The target is a bacterial DUF433 domain-containing protein.

Target sequence: MQNLTRITRNPEVMGGKPCIRGMRVTVGTIVGLMASGHSANDILKAYPYLEEADIYEALAYAAWRAEEIEVLLIRA

Starting minibinder: QRVSREDARELRRLFAELAKPGRPNDPSLQAALRALVIRILKKGGDKKAAEKLEKIGKTGDPAKLTAAQKKELAKNLASFAEFFDQ

Co-folded model of the target and the binder:
């Protein structure tokens, strides 16, 4: 995994899911909002405690996760 | 098996592109992501989530979402979000 300092995993926060800076906001929540038609600017307006860098790191994490799934499906 | 290898490859390409400066505000990329996620949800048998996502383009200003509306969106996309919450 890339050095994504804003993506955190703590078993006591969201069951260890990848969250933004220890907050109860997961990478999945951010990508889901984007899939719902929200731009990064829309998300930042709706979630003022998020920062632009959080959006970029969540997307980079999602890309890495999708690559990992793709690799696993090749080996299966 | 909910996600095909081809769909995972396309998700990777879209998210990598969206992670570039300015790209997560690009309407064409947003539309491409939405269309792909709808297709994945349908293939995975999650038709209710796919139908709700298809209807979102008819809703009001996304910047005016209430806390309840934010929770409802997250709930409707939970199965898709699971792939990225591992």
């Amino acid at each position: 995994m890339q050095n994504l300092t804003r993506i955190t995993r703590n078993p006591e926060v969201m069951g260890g899911k990848p969250c933004i800076r220890g907050m109860r906001v997961t990478v999945g929540t951010i990508v889901g909002l984007m899939a719902s038609g929200h731009s990064a600017n829309d998300i930042l307006k709706a979630y003022p405690y998020l920062e632009e860098a959080d959006i970029y790191e969540a997307l980079a994490y999602a890309a890495w996760r999708a690559e990992e799934i793709e690799v696993l499906l090749i080996r299966a | 098996q909910r996600v095909s290898r081809e769909d995972a490859r396309e998700l990777r390409r879209l998210f990598a592109e969206l992670a570039k400066p300015g790209r997560p505000n690009d309407p064409s990329l947003q539309a491409a992501l939405r269309a792909l996620v709808i297709r994945i949800l349908k293939k995975g048998g999650d038709k209710k989530a796919a139908e709700k996502l298809e209807k979102i383009g008819k809703t009001g200003d996304p910047a005016k979402l209430t806390a309840a509306q934010k929770k409802e969106l997250a709930k409707n996309l939970a199965s898709f979000a699971e792939f990225f919450d591992q």

Every structure and binding outcome here comes from computational prediction, not from measurement.

The first design makes two mutations in the binder, Q30->Y and E82->D, and predicted binding is about the same. Q30 rests against the target's S39, and the larger tyrosine also reaches M34 and G37. D82 forms a salt bridge with target K17, where E82 had no steady partner. The added contacts bring no clear benefit, so the starting sequence remains the incumbent, the design to beat.

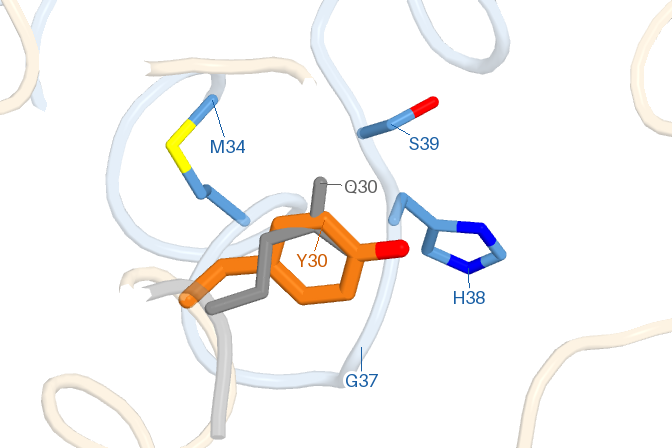
Q30->Y beside target M34, G37, H38 and S39, with the old side chain in gray, the new one in orange and target residues in blue. Dashes in these pictures mark polar contacts in a single prediction; the text goes by what most predictions agree on, which may be fewer bonds.

A8->R and A19->Y, both in helix 1, weaken predicted binding. Y19 keeps alanine's contacts with target L59 and A60 and adds Y56 and A63. R8, however, trades packing against target I69 and E70 for a hydrogen bond to the I69 backbone, and the binder's nearby R5 and R9 lose packing too. The cost may lie in loosening this end of the helix.

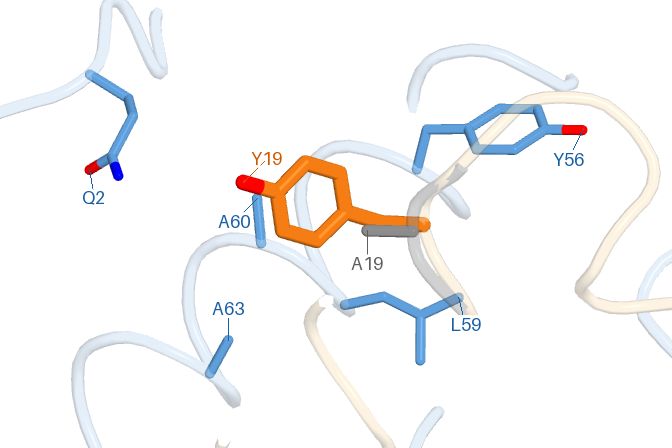
A19->Y with target Y56, L59, A60 and A63.

At the end of helix 4, F84->L and D85->L make predicted binding stronger. Before, F84 lay against target V31, A62 and R65, while D85 hydrogen-bonded to T26 and the G28 backbone. Now the pose shifts: L85 takes over A62 and R65, and L84 moves to target I69. Two leucines plausibly suit this largely nonpolar helix face, though their effects can't be separated. Elsewhere, binder Q30 gains target M34, G37 and a hydrogen bond to the H38 backbone, while binder P24 leaves A40. This design becomes the incumbent.

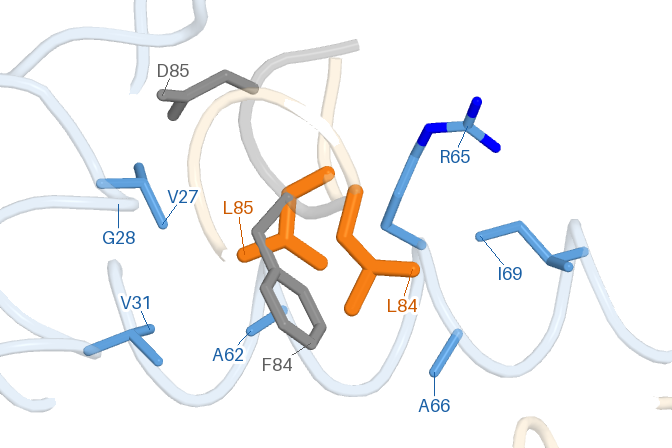
F84->L and D85->L among target V31, A62, R65 and I69.

Predicted binding weakens when P24->D and A74->E are added. In the loop after helix 1, P24 sits against target M34, Y56 and L59. Aspartate hydrogen-bonds to Y56 and the A40 backbone but gives up M34 and L59. In helix 4, position 74 switches from target L33 to T29, and the pose shifts. Both mutations put a charge where there was nonpolar packing, which may cost more than the new bonds repay.

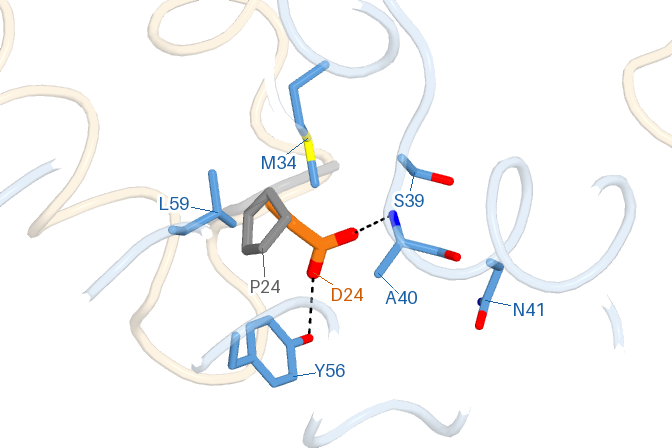
P24->D near target M34, A40, Y56 and L59.

With L18->F, D26->S and Q30->Y, predicted binding is far weaker. F18 spreads from target L59 onto M34 and A35. Y30 loses glutamine's contacts with target M34, G37 and H38 and only grazes A35, while position 26 has no steady contact in either form. One reading is that the two new rings compete for space around M34 and A35.

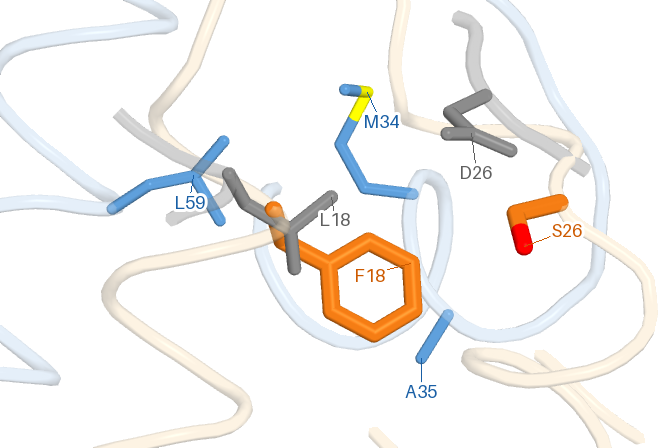
L18->F and D26->S, shown with target M34, A35 and L59.

The combination of K20->W, Q30->H and L77->N also weakens predicted binding sharply. Position 20 hardly reaches target Y56 either way, and H30 preserves the hydrogen bond to the target's H38 backbone. Suspicion falls on helix 4, where L77 covered target G32, A35 and S36. Asparagine hydrogen-bonds to S36 but loses A35, and a polar amide is probably a poor substitute for leucine over these small residues.

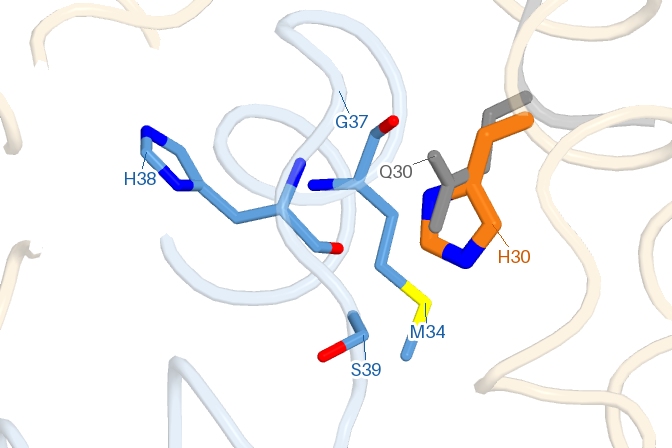
Q30->H alongside target M34, G37, H38 and S39.

Pairing L18->F with L65->Y gives weaker predicted binding. The mutated positions show little change: F18 meets target L59 as leucine did, and position 65 still only skims target S36. Binder Q30 rearranges, losing its packing against target M34, and binder G22 loses its backbone hydrogen bond to Y56. The harm may be indirect, but the contacts don't settle its cause.

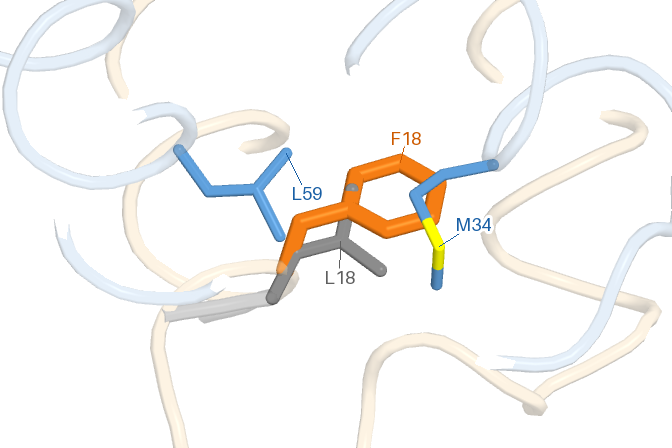
L18->F with target M34 and L59.

R12->V and L84->K leave predicted binding weaker than the incumbent's. Valine still touches target A66 and E67 but cannot replace arginine's salt bridge to E70. Lysine keeps little of L84's contact with target I69, and binder A8 loses I69 as well. A charge pair and hydrophobic packing disappear together, and either loss could matter.

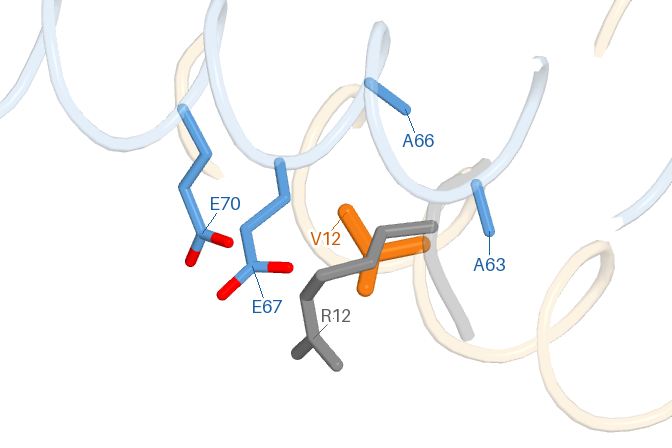
R12->V facing target A63, A66, E67 and E70.

Next come R5->Y, A78->Y and Q86->A, and predicted binding drops. Y5 retains target L73 and I74 and adds E70. Position 78 stays at the fringe of the interface, and the backbone hydrogen bond from position 86 moves from target R65 to target R9. The clearer loss is remote from these sites, as binder Q30 lets go of target M34, G37 and H38.

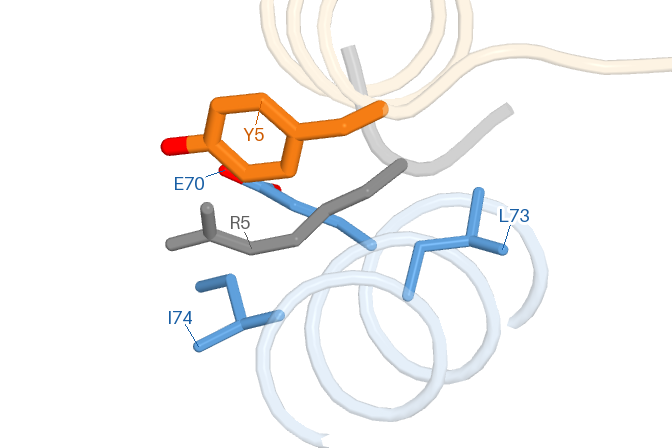
R5->Y next to target E70, L73 and I74.

A design carrying Q30->Y, L73->Q and E82->H shows essentially unchanged predicted binding. H82 preserves much of glutamate's role, touching target K17 and G28 and hydrogen-bonding to T26. Q73 meets target S36 as leucine did. Y30 loses the bond to target H38 but lies against A35 and G37, so tyrosine can be accommodated here, with leucine still at binder position 18. The incumbent stays.

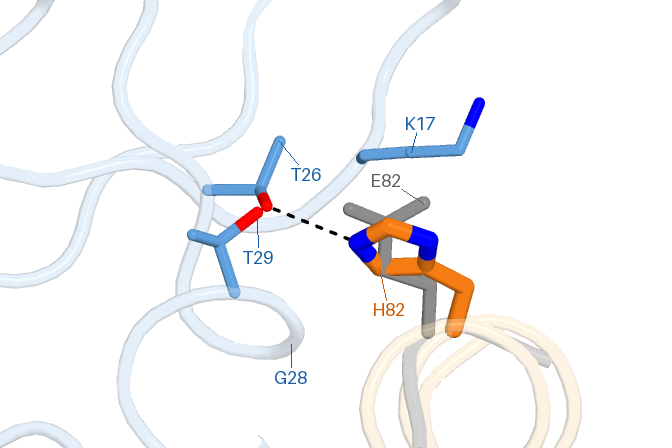
E82->H among target K17, T26, G28 and T29.

Predicted binding is weaker with F15->L, G57->A and A78->E. L15 reaches the same target residues as phenylalanine (V31, A62 and A63), A57 makes no steady contact, and E78 gains a hydrogen bond to target T29. These contacts don't explain the decline. Leucine may fill the hydrophobic patch less fully, or glutamate may pay a price for shedding water.

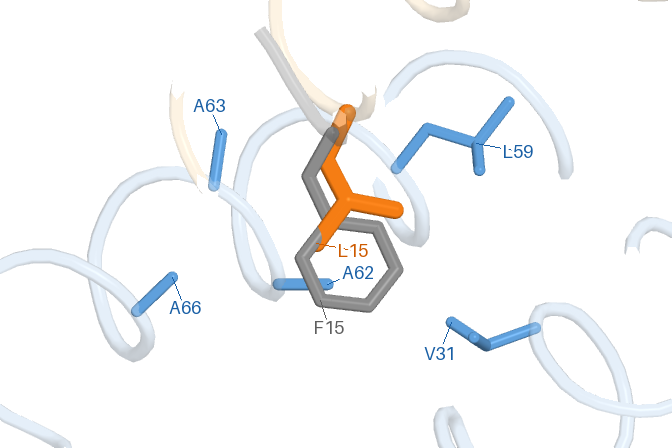
F15->L with target V31, L59, A62, A63 and A66.

L33->A, together with the reversion L85->D, makes predicted binding much weaker. Shortening binder L33 nearly removes its contact with target A35. D85 abandons target A62 and R65 for K17 and a backbone hydrogen bond to the target's R9. The pose shifts, and binder Q30 loses its hold on M34, G37 and H38. Removing two separate hydrophobic contacts at once may account for the size of the drop.

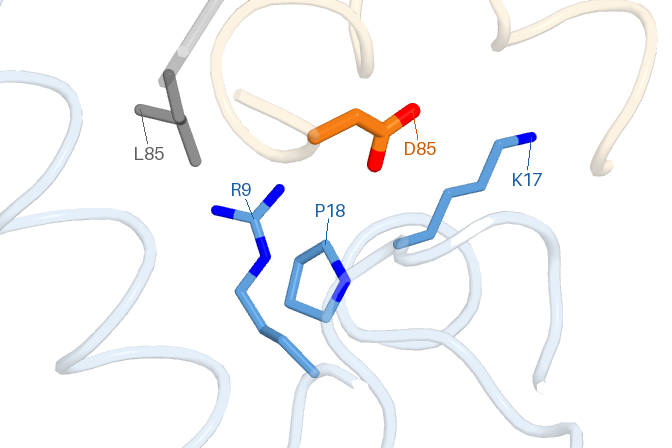
L85->D near target R9, K17 and P18, with the old binder laid onto the new pose.

After S4->K and L11->E, predicted binding is far weaker. In the incumbent, S4 only brushes target L73, and L11 only brushes target A66. The mutant can't be placed reliably on the target, so there are no new contacts to interpret. L11 might help hold the binder's own helices together, but that is a guess.

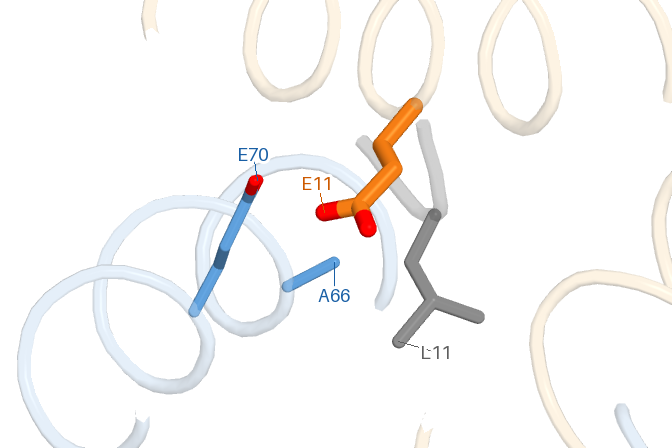
L11->E with target A66 and E70.

Combining G22->K with L85->A weakens predicted binding. K22 keeps the backbone hydrogen bond to target Y56, so the loop seems to accept it. A85 touches target P18 and makes a backbone hydrogen bond to Y61, but loses leucine's packing against A62 and R65. A methyl group is probably too small for that site.

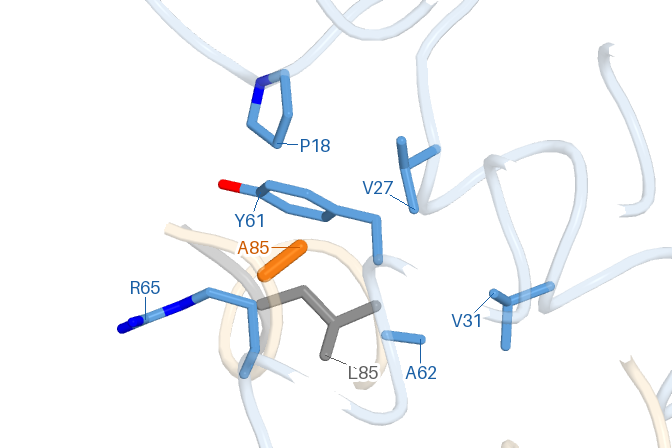
L85->A among target P18, Y61, A62 and R65.

G22->N, K70->R and L85->D likewise reduce predicted binding. Position 22 again keeps its bond to target Y56, while R70 loses lysine's contact with target H38. D85 once more turns from target A62 and R65 toward R9 and K17, the pose shifts, and binder Q30 loses the same partners. Seeing this in both reversions suggests that position 85 influences how the whole binder sits.

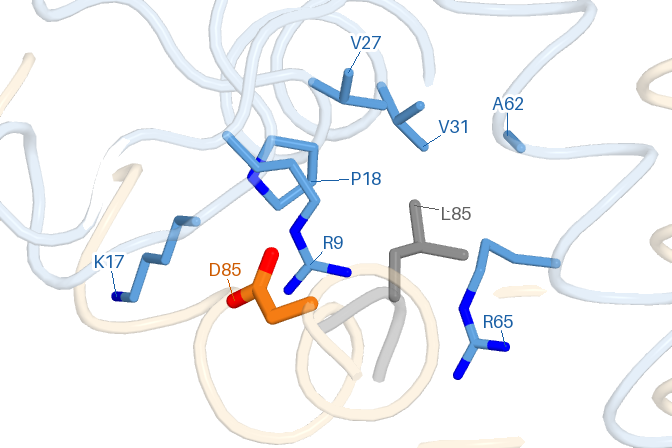
L85->D with target R9, K17, P18, A62 and R65.

Predicted binding falls steeply with N25->L and L85->Y. L25 touches target M34 and S39 but has no side-chain amide to bond to the A40 backbone, and its loop neighbors G22 and P24 both lose target Y56. Y85 keeps target A62 and R65 and adds P18, V27 and Y61. The disturbed loop may be responsible, or tyrosine may be too bulky despite its wider reach.

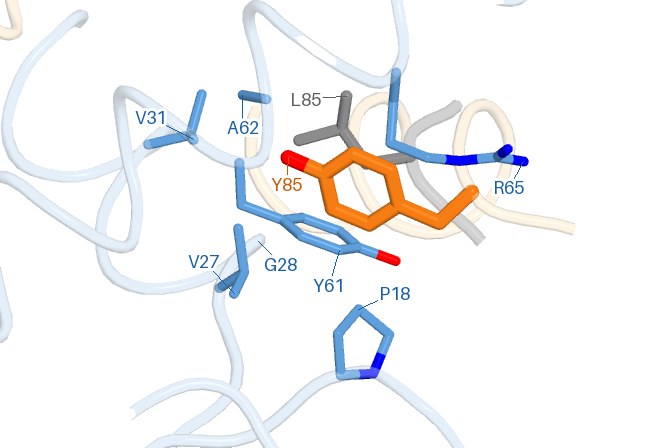
L85->Y surrounded by target P18, V27, Y61, A62 and R65.

Another design brings together Q30->F, R34->E and Q86->R, and its predicted binding is weaker. F30 lies along target M34, G37, H38 and S39 but cannot make glutamine's hydrogen bond. E34 loses arginine's bond to the target's A35 backbone, while position 86 keeps its backbone bond to target R65. Helix 2 thus gives up side-chain donors that appear well suited to the target's exposed backbone.

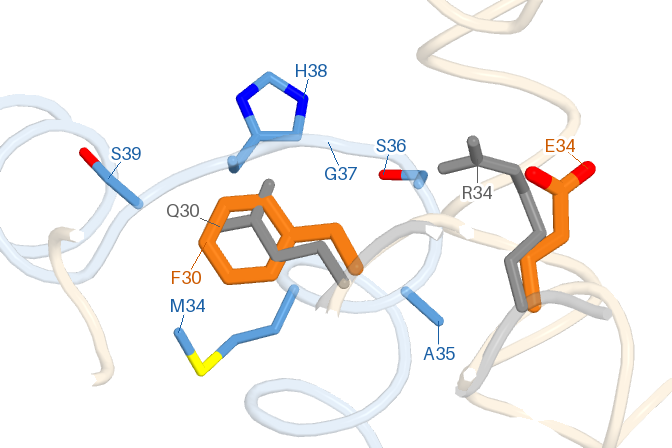
Q30->F and R34->E along the target stretch from M34 to S39.

With A8->L, R12->K and E51->D, predicted binding is stronger. L8 keeps target I69 and E70 and extends to L73, a plausible hydrophobic gain. K12 lies against target A63 and E67 and loses the salt bridge to E70, but binder R5 now forms one with that glutamate. Position 51 has no steady target contact, so the helix 1 pair is the likelier source of the benefit. All three mutations pass into the new incumbent.

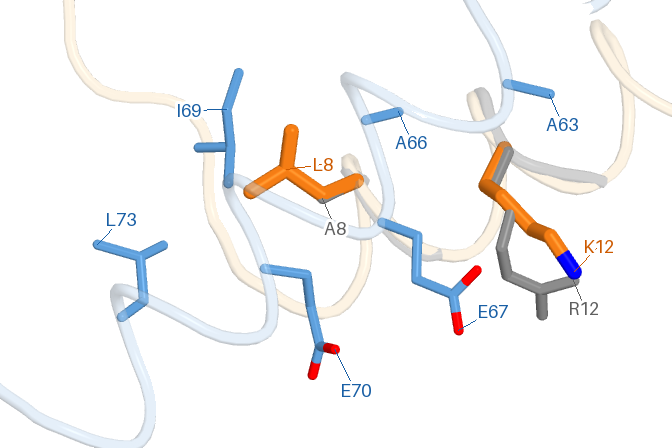
A8->L and R12->K opposite target A63, E67, I69, E70 and L73.

On this incumbent, L18->F and Q30->Y make predicted binding far weaker. F18 again spreads onto target M34 and A35, while Y30 loses glutamine's hydrogen bonds to the M34 and H38 backbones and scarcely meets the target. Designs with Y30 but no F18 held level, and the one with F18 but no Y30 suffered less, supporting the idea that the rings crowd each other.

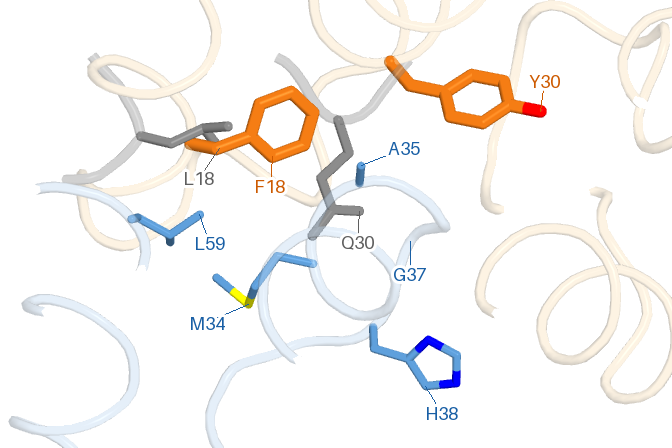
L18->F and Q30->Y with target M34, A35, G37, H38 and L59.

The best design overall carries A8->L, R12->K, E51->D, F84->L and D85->L. Its predicted binding is far stronger than the starting design's, and its interface is modelled with confidence.

Final sequence: QRVSREDLRELKRLFAELAKPGRPNDPSLQAALRALVIRILKKGGDKKAADKLEKIGKTGDPAKLTAAQKKELAKNLASFAEFLLQ

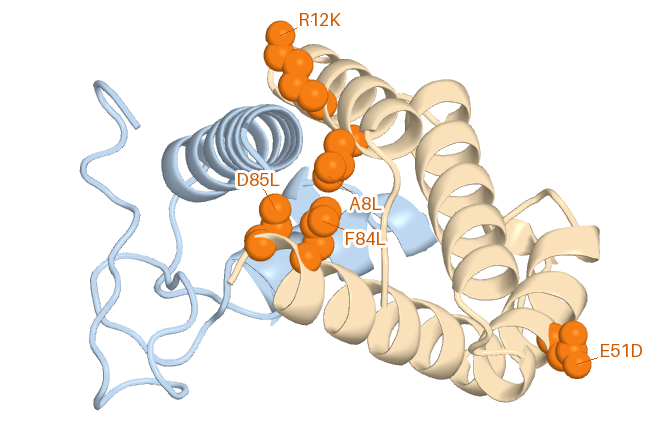
The whole final complex, with the target in pale blue, the binder in pale orange and side chains that differ from the start as orange spheres.

For this target, the predictions favor medium-sized hydrophobic side chains along the helix running from its L59 to I74. Binder L85 covers A62 and R65, L84 meets I69, and L8 spans I69 to L73. Binder F15 lies over V31, A62 and A63, with L18 against L59. Basic residues at binder positions 5 and 9 complement the target's E70.

Around the target's G32 to A40, the predictions favor nonpolar packing from binder P24, L33 and L77, along with side chains that can hydrogen-bond to the target's backbone, as binder N25, Q30 and R34 do. Binder positions 73 and 82 look more forgiving, and position 30 can accept tyrosine in some settings.

The predictions argue against aromatic rings at both 18 and 30 of the binder, against aspartate, alanine or tyrosine at 85, and against charged or polar replacements at 8, 11, 24, 77 and 84. Because every design changed several residues at once, these preferences for individual positions remain inferences.